# Reading a Minibinder Interface, Mutation by Mutation

Target, a bacterial SRPBCC domain-containing protein: MKNLFLWILIISISQVVFSQETEKPKPRYDIFSFEKEVTLPGTPVQIFDAATGDISGWWDHSFSENPKKFFIEAKPGGGFYEIFDDEGNGVLHATVIYSKRPEMIRFDGPLGLSGRAVQVVTTYQFSESGKDSTLMKVSVHGSGEMEEGMPAIVEKVWEHFIFERFKPFIEAGKHVK

Starting minibinder, 65 residues: RVSVHFLNAGIARPRYVYVYFEDEDGEDEEVVQVPLPAPYDDEEAARAYALEKARRVRAARRAAR

Here is the predicted structure of the unmutated complex.
């Protein structure tokens, strides 16, 4: 009989328990790095050439809805750039600061962190991993103005690019015309 | 704790919003990438949508462990 009062009290308490815990992202200075590895079918030259040049077949985080060009010029001073339209509007995502085909390419630029006082250095390395197989290493080093949680977000985005986009692109043979 | 992040802010309307979860110690970090169904015009609406979806994704991941 007195259980009704207990149930009302319990219900009332549970309606108060929820709390909003969404925080506004907090600006801070941060430093991070991570490395990812993937083994892919094909030679280091084939994988290097698929990871550079026209990357629109697998790179899906663009600043424009339908970029006209998404490209990495694999040479020192080459651009990692996106062209939005026929008028040449676009963004320079990074500049290539080292390239030695097929072993390594390194570029310096903010990529998705654009608009912040941040430096991001990204390196692709390629080596043989047995017969007709390539080990690709992607290392990312960032420092500067970020929001709390951005290092983990950047790492998750690179996991997406590598394992959900590039690896299936290669395994499906889409890099071969 | 939970925070919602837009990358590429101020340049484009990205198709993804990122929700970052961290426990009290910072030892159990989780990121949920939330695709938006269309480019958004209302940042607060996009933030609320992304948080709702991310909480469901996180709950499903934890239930599958």
């Amino acid at each position: 009989m007195k259980n009704l009062f207990l149930w009302i009290l319990i219900i009332s308490i549970s309606q108060v328990v929820f709390s909003q815990e969404t925080e506004k992202p907090k600006p801070r200075y941060d430093i991070f790095s991570f490395e990812k590895e993937v083994t892919l079918p094909g030679t280091p030259v084939q994988i290097f050439d698929a990871a550079t040049g026209d990357i629109s077949g697998w790179w899906d985080h663009s600043f424009s809805e339908n970029p006209k060009k998404f490209f990495i010029e694999a040479k020192p001073g080459g651009g990692f750039y996106e062209i939005f339209d026929d008028e040449g509007n676009g963004v320079l995502h990074a500049t290539v600061i080292y390239s030695k085909r097929p072993e390594m390419i390194r570029f310096d630029g903010p990529l998705g962190l654009s608009g912040r006082a941040v430096q991001v250095v990204t390196t692709y390395q390629f080596s043989e991993s047995g017969k007709d197989s390539t080990l690709m290493k992607v290392s990312v080093h960032g420092s500067g103005e970020m929001e709390e949680g951005m290092p983990a977000i950047v790492e998750k985005v690179w996991e997406h690019f590598i394992f959900e986009r590039f690896k299936p692109f290669i395994e499906a043979g889409k890099h071969v015309k | 704790r939970v925070s919602v992040h837009f990358l590429n802010a101020g340049i484009a309307r990205p198709r993804y919003v990122y929700v970052y979860f961290e426990d009290e110690d910072g030892e159990d970090e989780e990121v949920v990438q939330v695709p938006l169904p269309a480019p958004y015009d209302d940042e607060e609406a996009a933030r609320a949508y992304a948080l709702e979806k991310a909480r469901r994704v996180r709950a499903a991941r934890r239930a599958a462990r």

The site combines a target loop spanning D60 to E65 with a helical surface that includes A152, I153, K156, V157 and H160. The binder faces it with three strands and a loop. All structures and binding effects here come from computer prediction, not from experiment.

Each variant is compared with the parent, the best design so far. Mutations are always in the binder.

## 1. R55→P

Is binding worse or better with R55→P, in the helix?

Prediction: Worse. R55 only grazes target Q20, E21 and T22, and proline makes no lasting contact. Elsewhere, binder A12 loses target F63, while L7 and A9 gain contacts. Proline may disturb the helix and, indirectly, the binding loop. The parent stays.

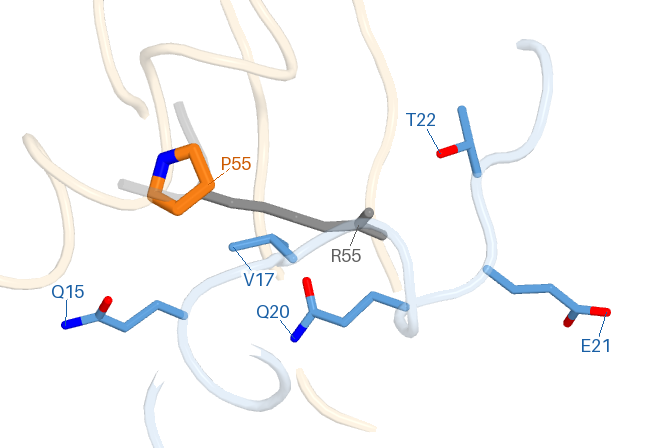
R55→P near target Q20, E21 and T22, with the old side chain gray, the new one orange and target residues blue. Dashes in these pictures mark polar contacts in a single prediction; some don't hold up in repeat predictions, and the text doesn't count them.

## 2. A9→N

Where does A9→N, in the loop, land relative to the parent?

Prediction: On par. Alanine has no stable partner, whereas asparagine hydrogen-bonds to the backbone of target G115 and rests against G115 and R116. These added contacts bring no evident gain, and A9 remains.

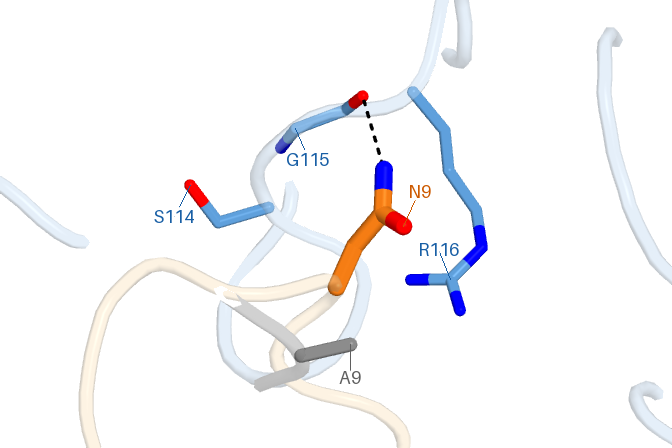
A9→N with target S114, G115 and R116.

## 3. E22→A

Should we expect E22→A, in the second strand, to leave binding intact or change it?

Prediction: Change it, for the better. Binder E22 sits near target E148, another negative charge. Alanine makes no steady contact itself, but probably relieves that repulsion, and binder Y20 now reaches E148. This variant becomes the parent.

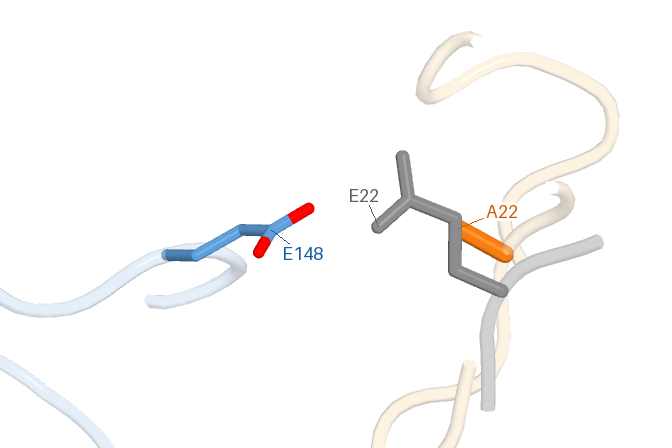
E22→A with target E148.

## 4. Y16→F

Does Y16→F, in the second strand, improve binding?

Prediction: No, it stays about the same. Phenylalanine gives up tyrosine's hydrogen bond to target D60 but still lies against D60 and H61. The hydroxyl therefore seems dispensable in this parent. Y16 is retained.

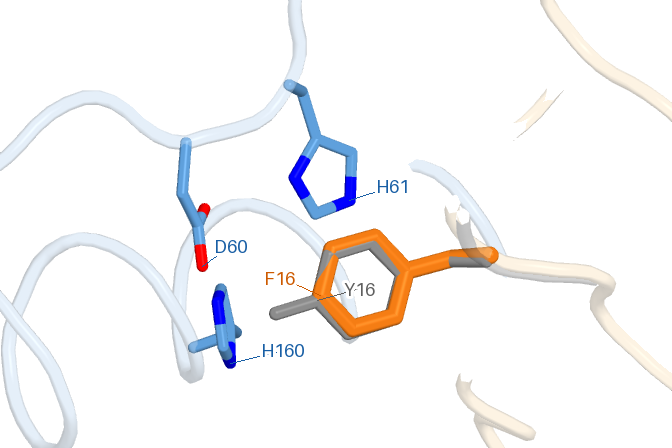
Y16→F with target D60, H61 and H160.

## 5. I11→P

Is binding worse or better with I11→P, in the loop?

Prediction: Better. Isoleucine touches target F63, and proline touches both F63 and F84. Binder A12 gains a backbone hydrogen bond with F63 and contact with S64, and Y18 reaches target K156, although binder N8 and P39 lose contacts. Proline suits aromatic surfaces and may hold the loop in a favorable shape. The mutation is carried forward.

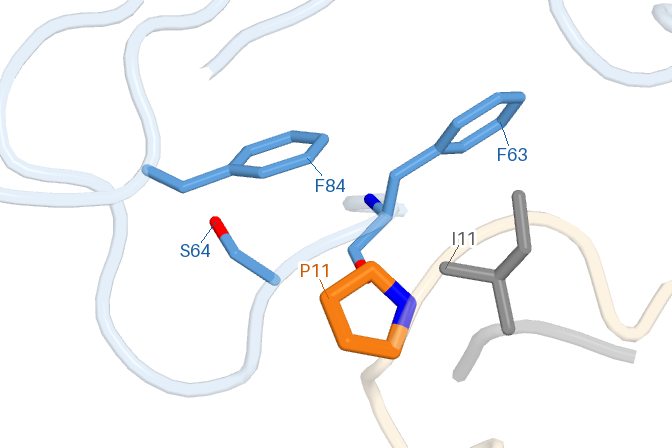
I11→P with target F63, S64 and F84, the old binder laid onto the new pose.

## 6. Y18→R

Where does Y18→R, in the second strand, land relative to the parent?

Prediction: Far below it. Tyrosine hydrogen-bonds to target H61 and covers I153, K156 and V157. The arginine variant cannot be placed reliably, so its contacts are unknown. A positive charge plausibly fits poorly on this largely nonpolar patch beside a lysine. Y18 stays.

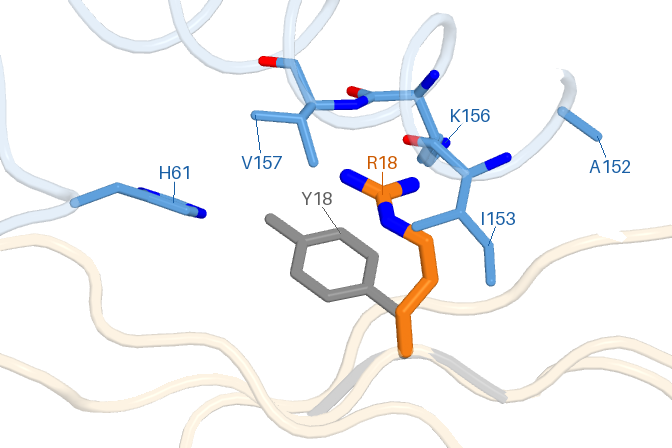
Y18→R with target H61, I153, K156 and V157, the variant laid onto the parent's pose.

## 7. Y16→L

Should we expect Y16→L to leave binding intact or change it?

Prediction: Change it, for the worse. Here tyrosine hydrogen-bonds to target D60 and contacts H61 and H160, while leucine keeps only H61. Binder P11 and A12 also lose their hold on target F63, despite gains at binder H5 and N8. Since phenylalanine is tolerated in an earlier parent, the missing ring is the likelier problem. The parent is unchanged.

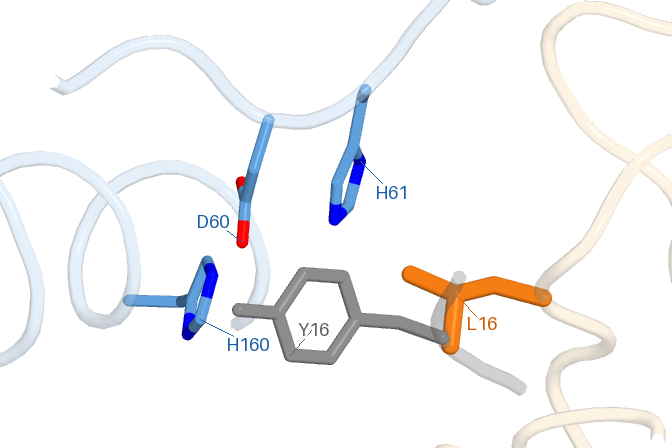
Y16→L with target D60, H61 and H160.

## 8. Y18→L

Does Y18→L improve binding?

Prediction: No, it weakens it. Leucine preserves contact with target I153 and V157 but loses K156 and the hydrogen bond to H61. Together with the arginine result, this suggests that tyrosine suits the position by offering both a broad ring and a polar tip. Y18 is kept.

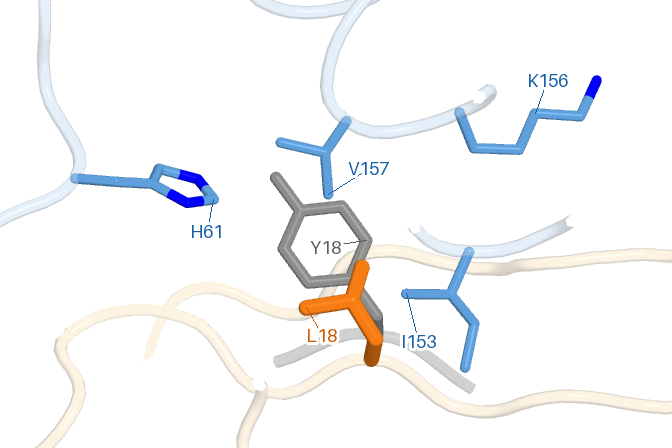
Y18→L with target H61, I153, K156 and V157.

## 9. V31→I

Is binding worse or better with V31→I, in the third strand?

Prediction: Far worse. Valine nestles against target A152, I153 and K156, and isoleucine retains only I153 and K156. The extra carbon may crowd a snug fit, though the contacts alone do not explain so large a drop. V31 remains.

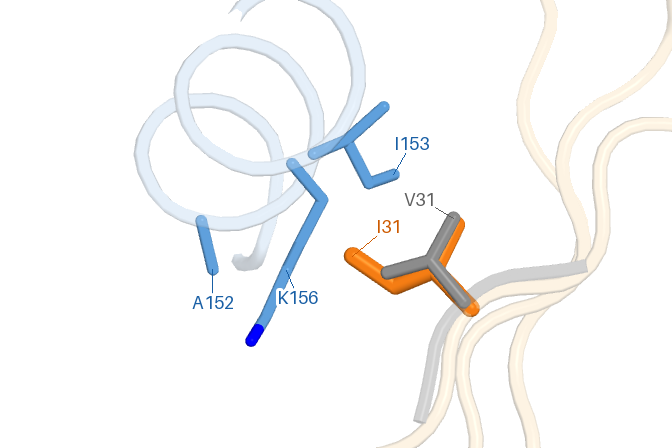
V31→I with target A152, I153 and K156, the old binder laid onto the new pose.

## 10. L7→S

Where does L7→S, in the loop, land relative to the parent?

Prediction: On par. Leucine leans on target I153, whereas serine merely brushes H61. Elsewhere, binder R55 gains a salt bridge with target E21. Either the leucine contributes little or the new bridge offsets its loss. The parent keeps L7.

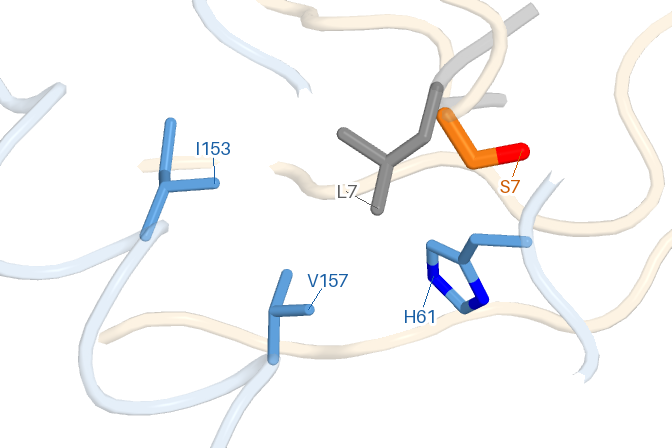
L7→S with target H61, I153 and V157.

## 11. A12→Q

Should we expect A12→Q, in the loop, to leave binding intact or change it?

Prediction: Change it, for the worse. Alanine touches target S64 and pairs backbone to backbone with F63. Glutamine contacts F63, S64 and E65 and hydrogen-bonds to the backbone of S62 and E65, but the original pairing disappears, and binder P11 leaves F63. The longer side chain seems to unseat the loop. A12 stays.

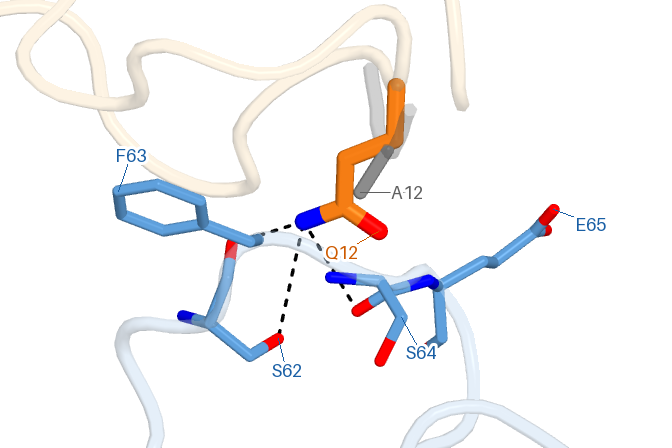
A12→Q with target S62, F63, S64 and E65.

## 12. L7→I

Does L7→I improve binding?

Prediction: No, it is about the same. Isoleucine meets target I153 just as leucine does. With serine also tolerated, this position appears undemanding. The mutation is not adopted.

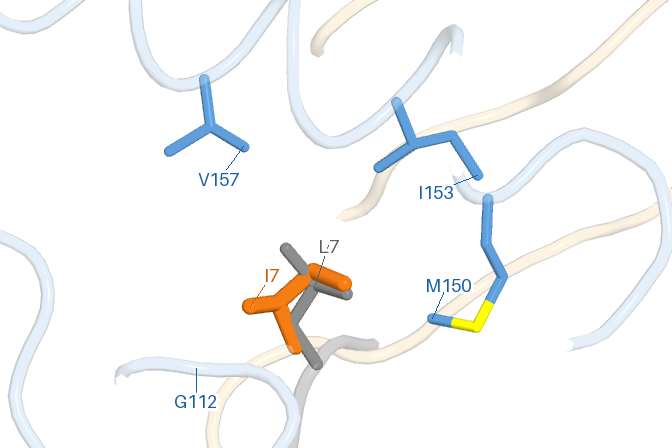
L7→I with target G112, M150, I153 and V157.

## 13. Y20→M

Is binding worse or better with Y20→M, in the second strand?

Prediction: Worse. Tyrosine lies across target E148, G149 and A152, whereas methionine touches G149 and I153, and the binder shifts. Binder F6 and L7 gain contacts, but R1 loses its salt bridge to target E148, and P11 and A12 lose their links to F63. The flat ring may help position the whole binder. Y20 is retained.

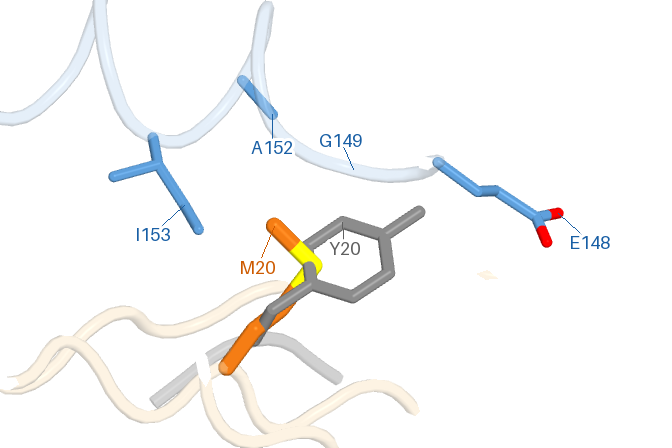
Y20→M with target E148, G149, A152 and I153.

## 14. A9→N

Where does A9→N land relative to a parent that now carries A22 and P11?

Prediction: Above it. Alanine now touches target F63. Asparagine keeps that contact and adds hydrogen bonds to the backbone of target G112 and S114. The same mutation is neutral in variant 2, so the intervening changes, perhaps the loop proline especially, seem to present the amide to better partners. This variant becomes the parent.

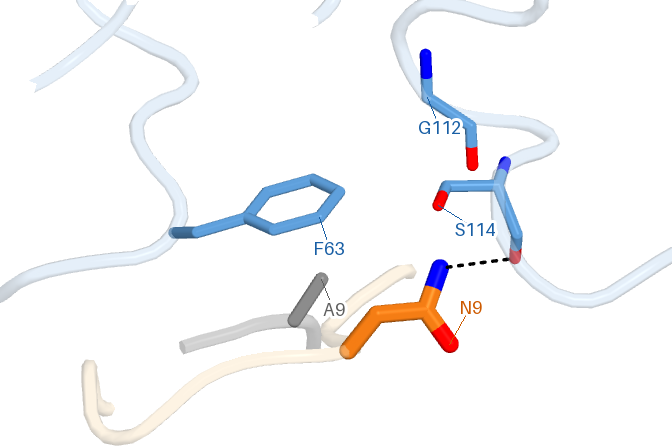
A9→N with target F63, G112 and S114, the old binder laid onto the new pose.

## 15. Q33→L

Should we expect Q33→L, in the third strand, to leave binding intact or change it?

Prediction: Change it, for the worse. Glutamine rests against target H160 and hydrogen-bonds to it. Leucine touches K156 and H160 but cannot make that bond. Binder N9 also loses its bond to target G112, and Y16 leaves H160. A polar partner apparently suits this histidine better. Q33 stays.

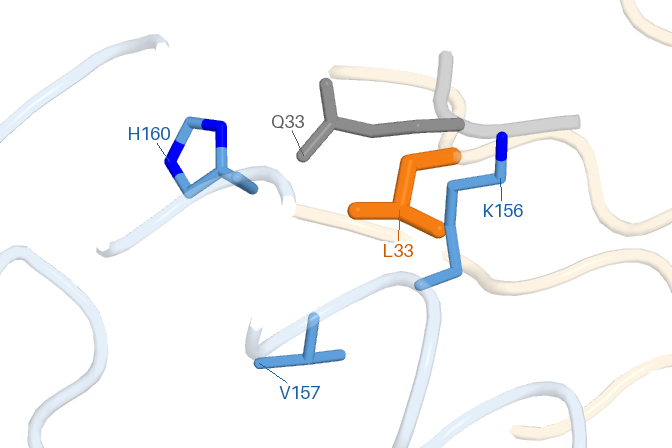
Q33→L with target K156, V157 and H160.

## The resulting design

The best design overall is variant 14, which combines E22→A, I11→P and A9→N. It is predicted to bind far better than the start, and its interface is modelled with confidence.

Final sequence: RVSVHFLNNGPARPRYVYVYFADEDGEDEEVVQVPLPAPYDDEEAARAYALEKARRVRAARRAAR

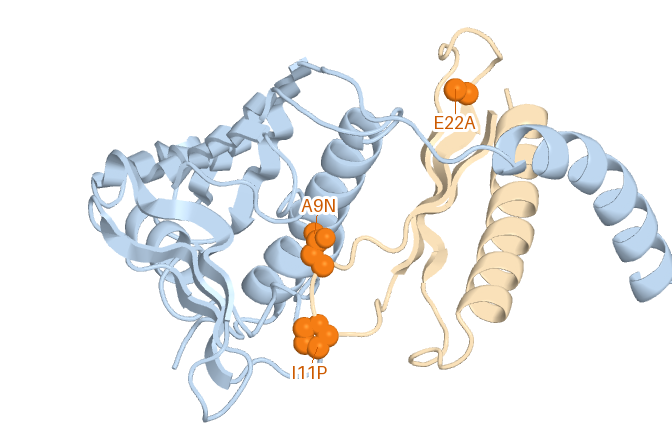
The final complex, with the target pale blue, the binder pale orange and side chains that differ from the start as orange spheres.

## What this target wants

On the target's helical surface, the predictions favor tyrosine at binder position 18, bridging H61 and the I153–V157 patch, and another at 20, covering E148, G149 and A152. They favor a compact valine at 31, an aromatic ring at 16 beside target H61, and glutamine at 33 to hydrogen-bond with target H160.

In the binder's loop, they favor proline at 11 against target F63 and F84, and a small alanine at 12 whose backbone pairs with F63. With A22 and P11 in place, asparagine at 9 helps by bonding to the target backbone at G112 and S114. Binder position 7 is forgiving.

The predictions disfavor negative charge at binder position 22 near target E148, replacing the rings at 16, 18 or 20 with the nonaromatic residues tried, extra bulk at 12 or 31, leucine at 33 and proline at helix position 55. Added contacts alone are a poor guide, since several variants with weaker predicted binding gain some while loosening the binder's hold on target F63.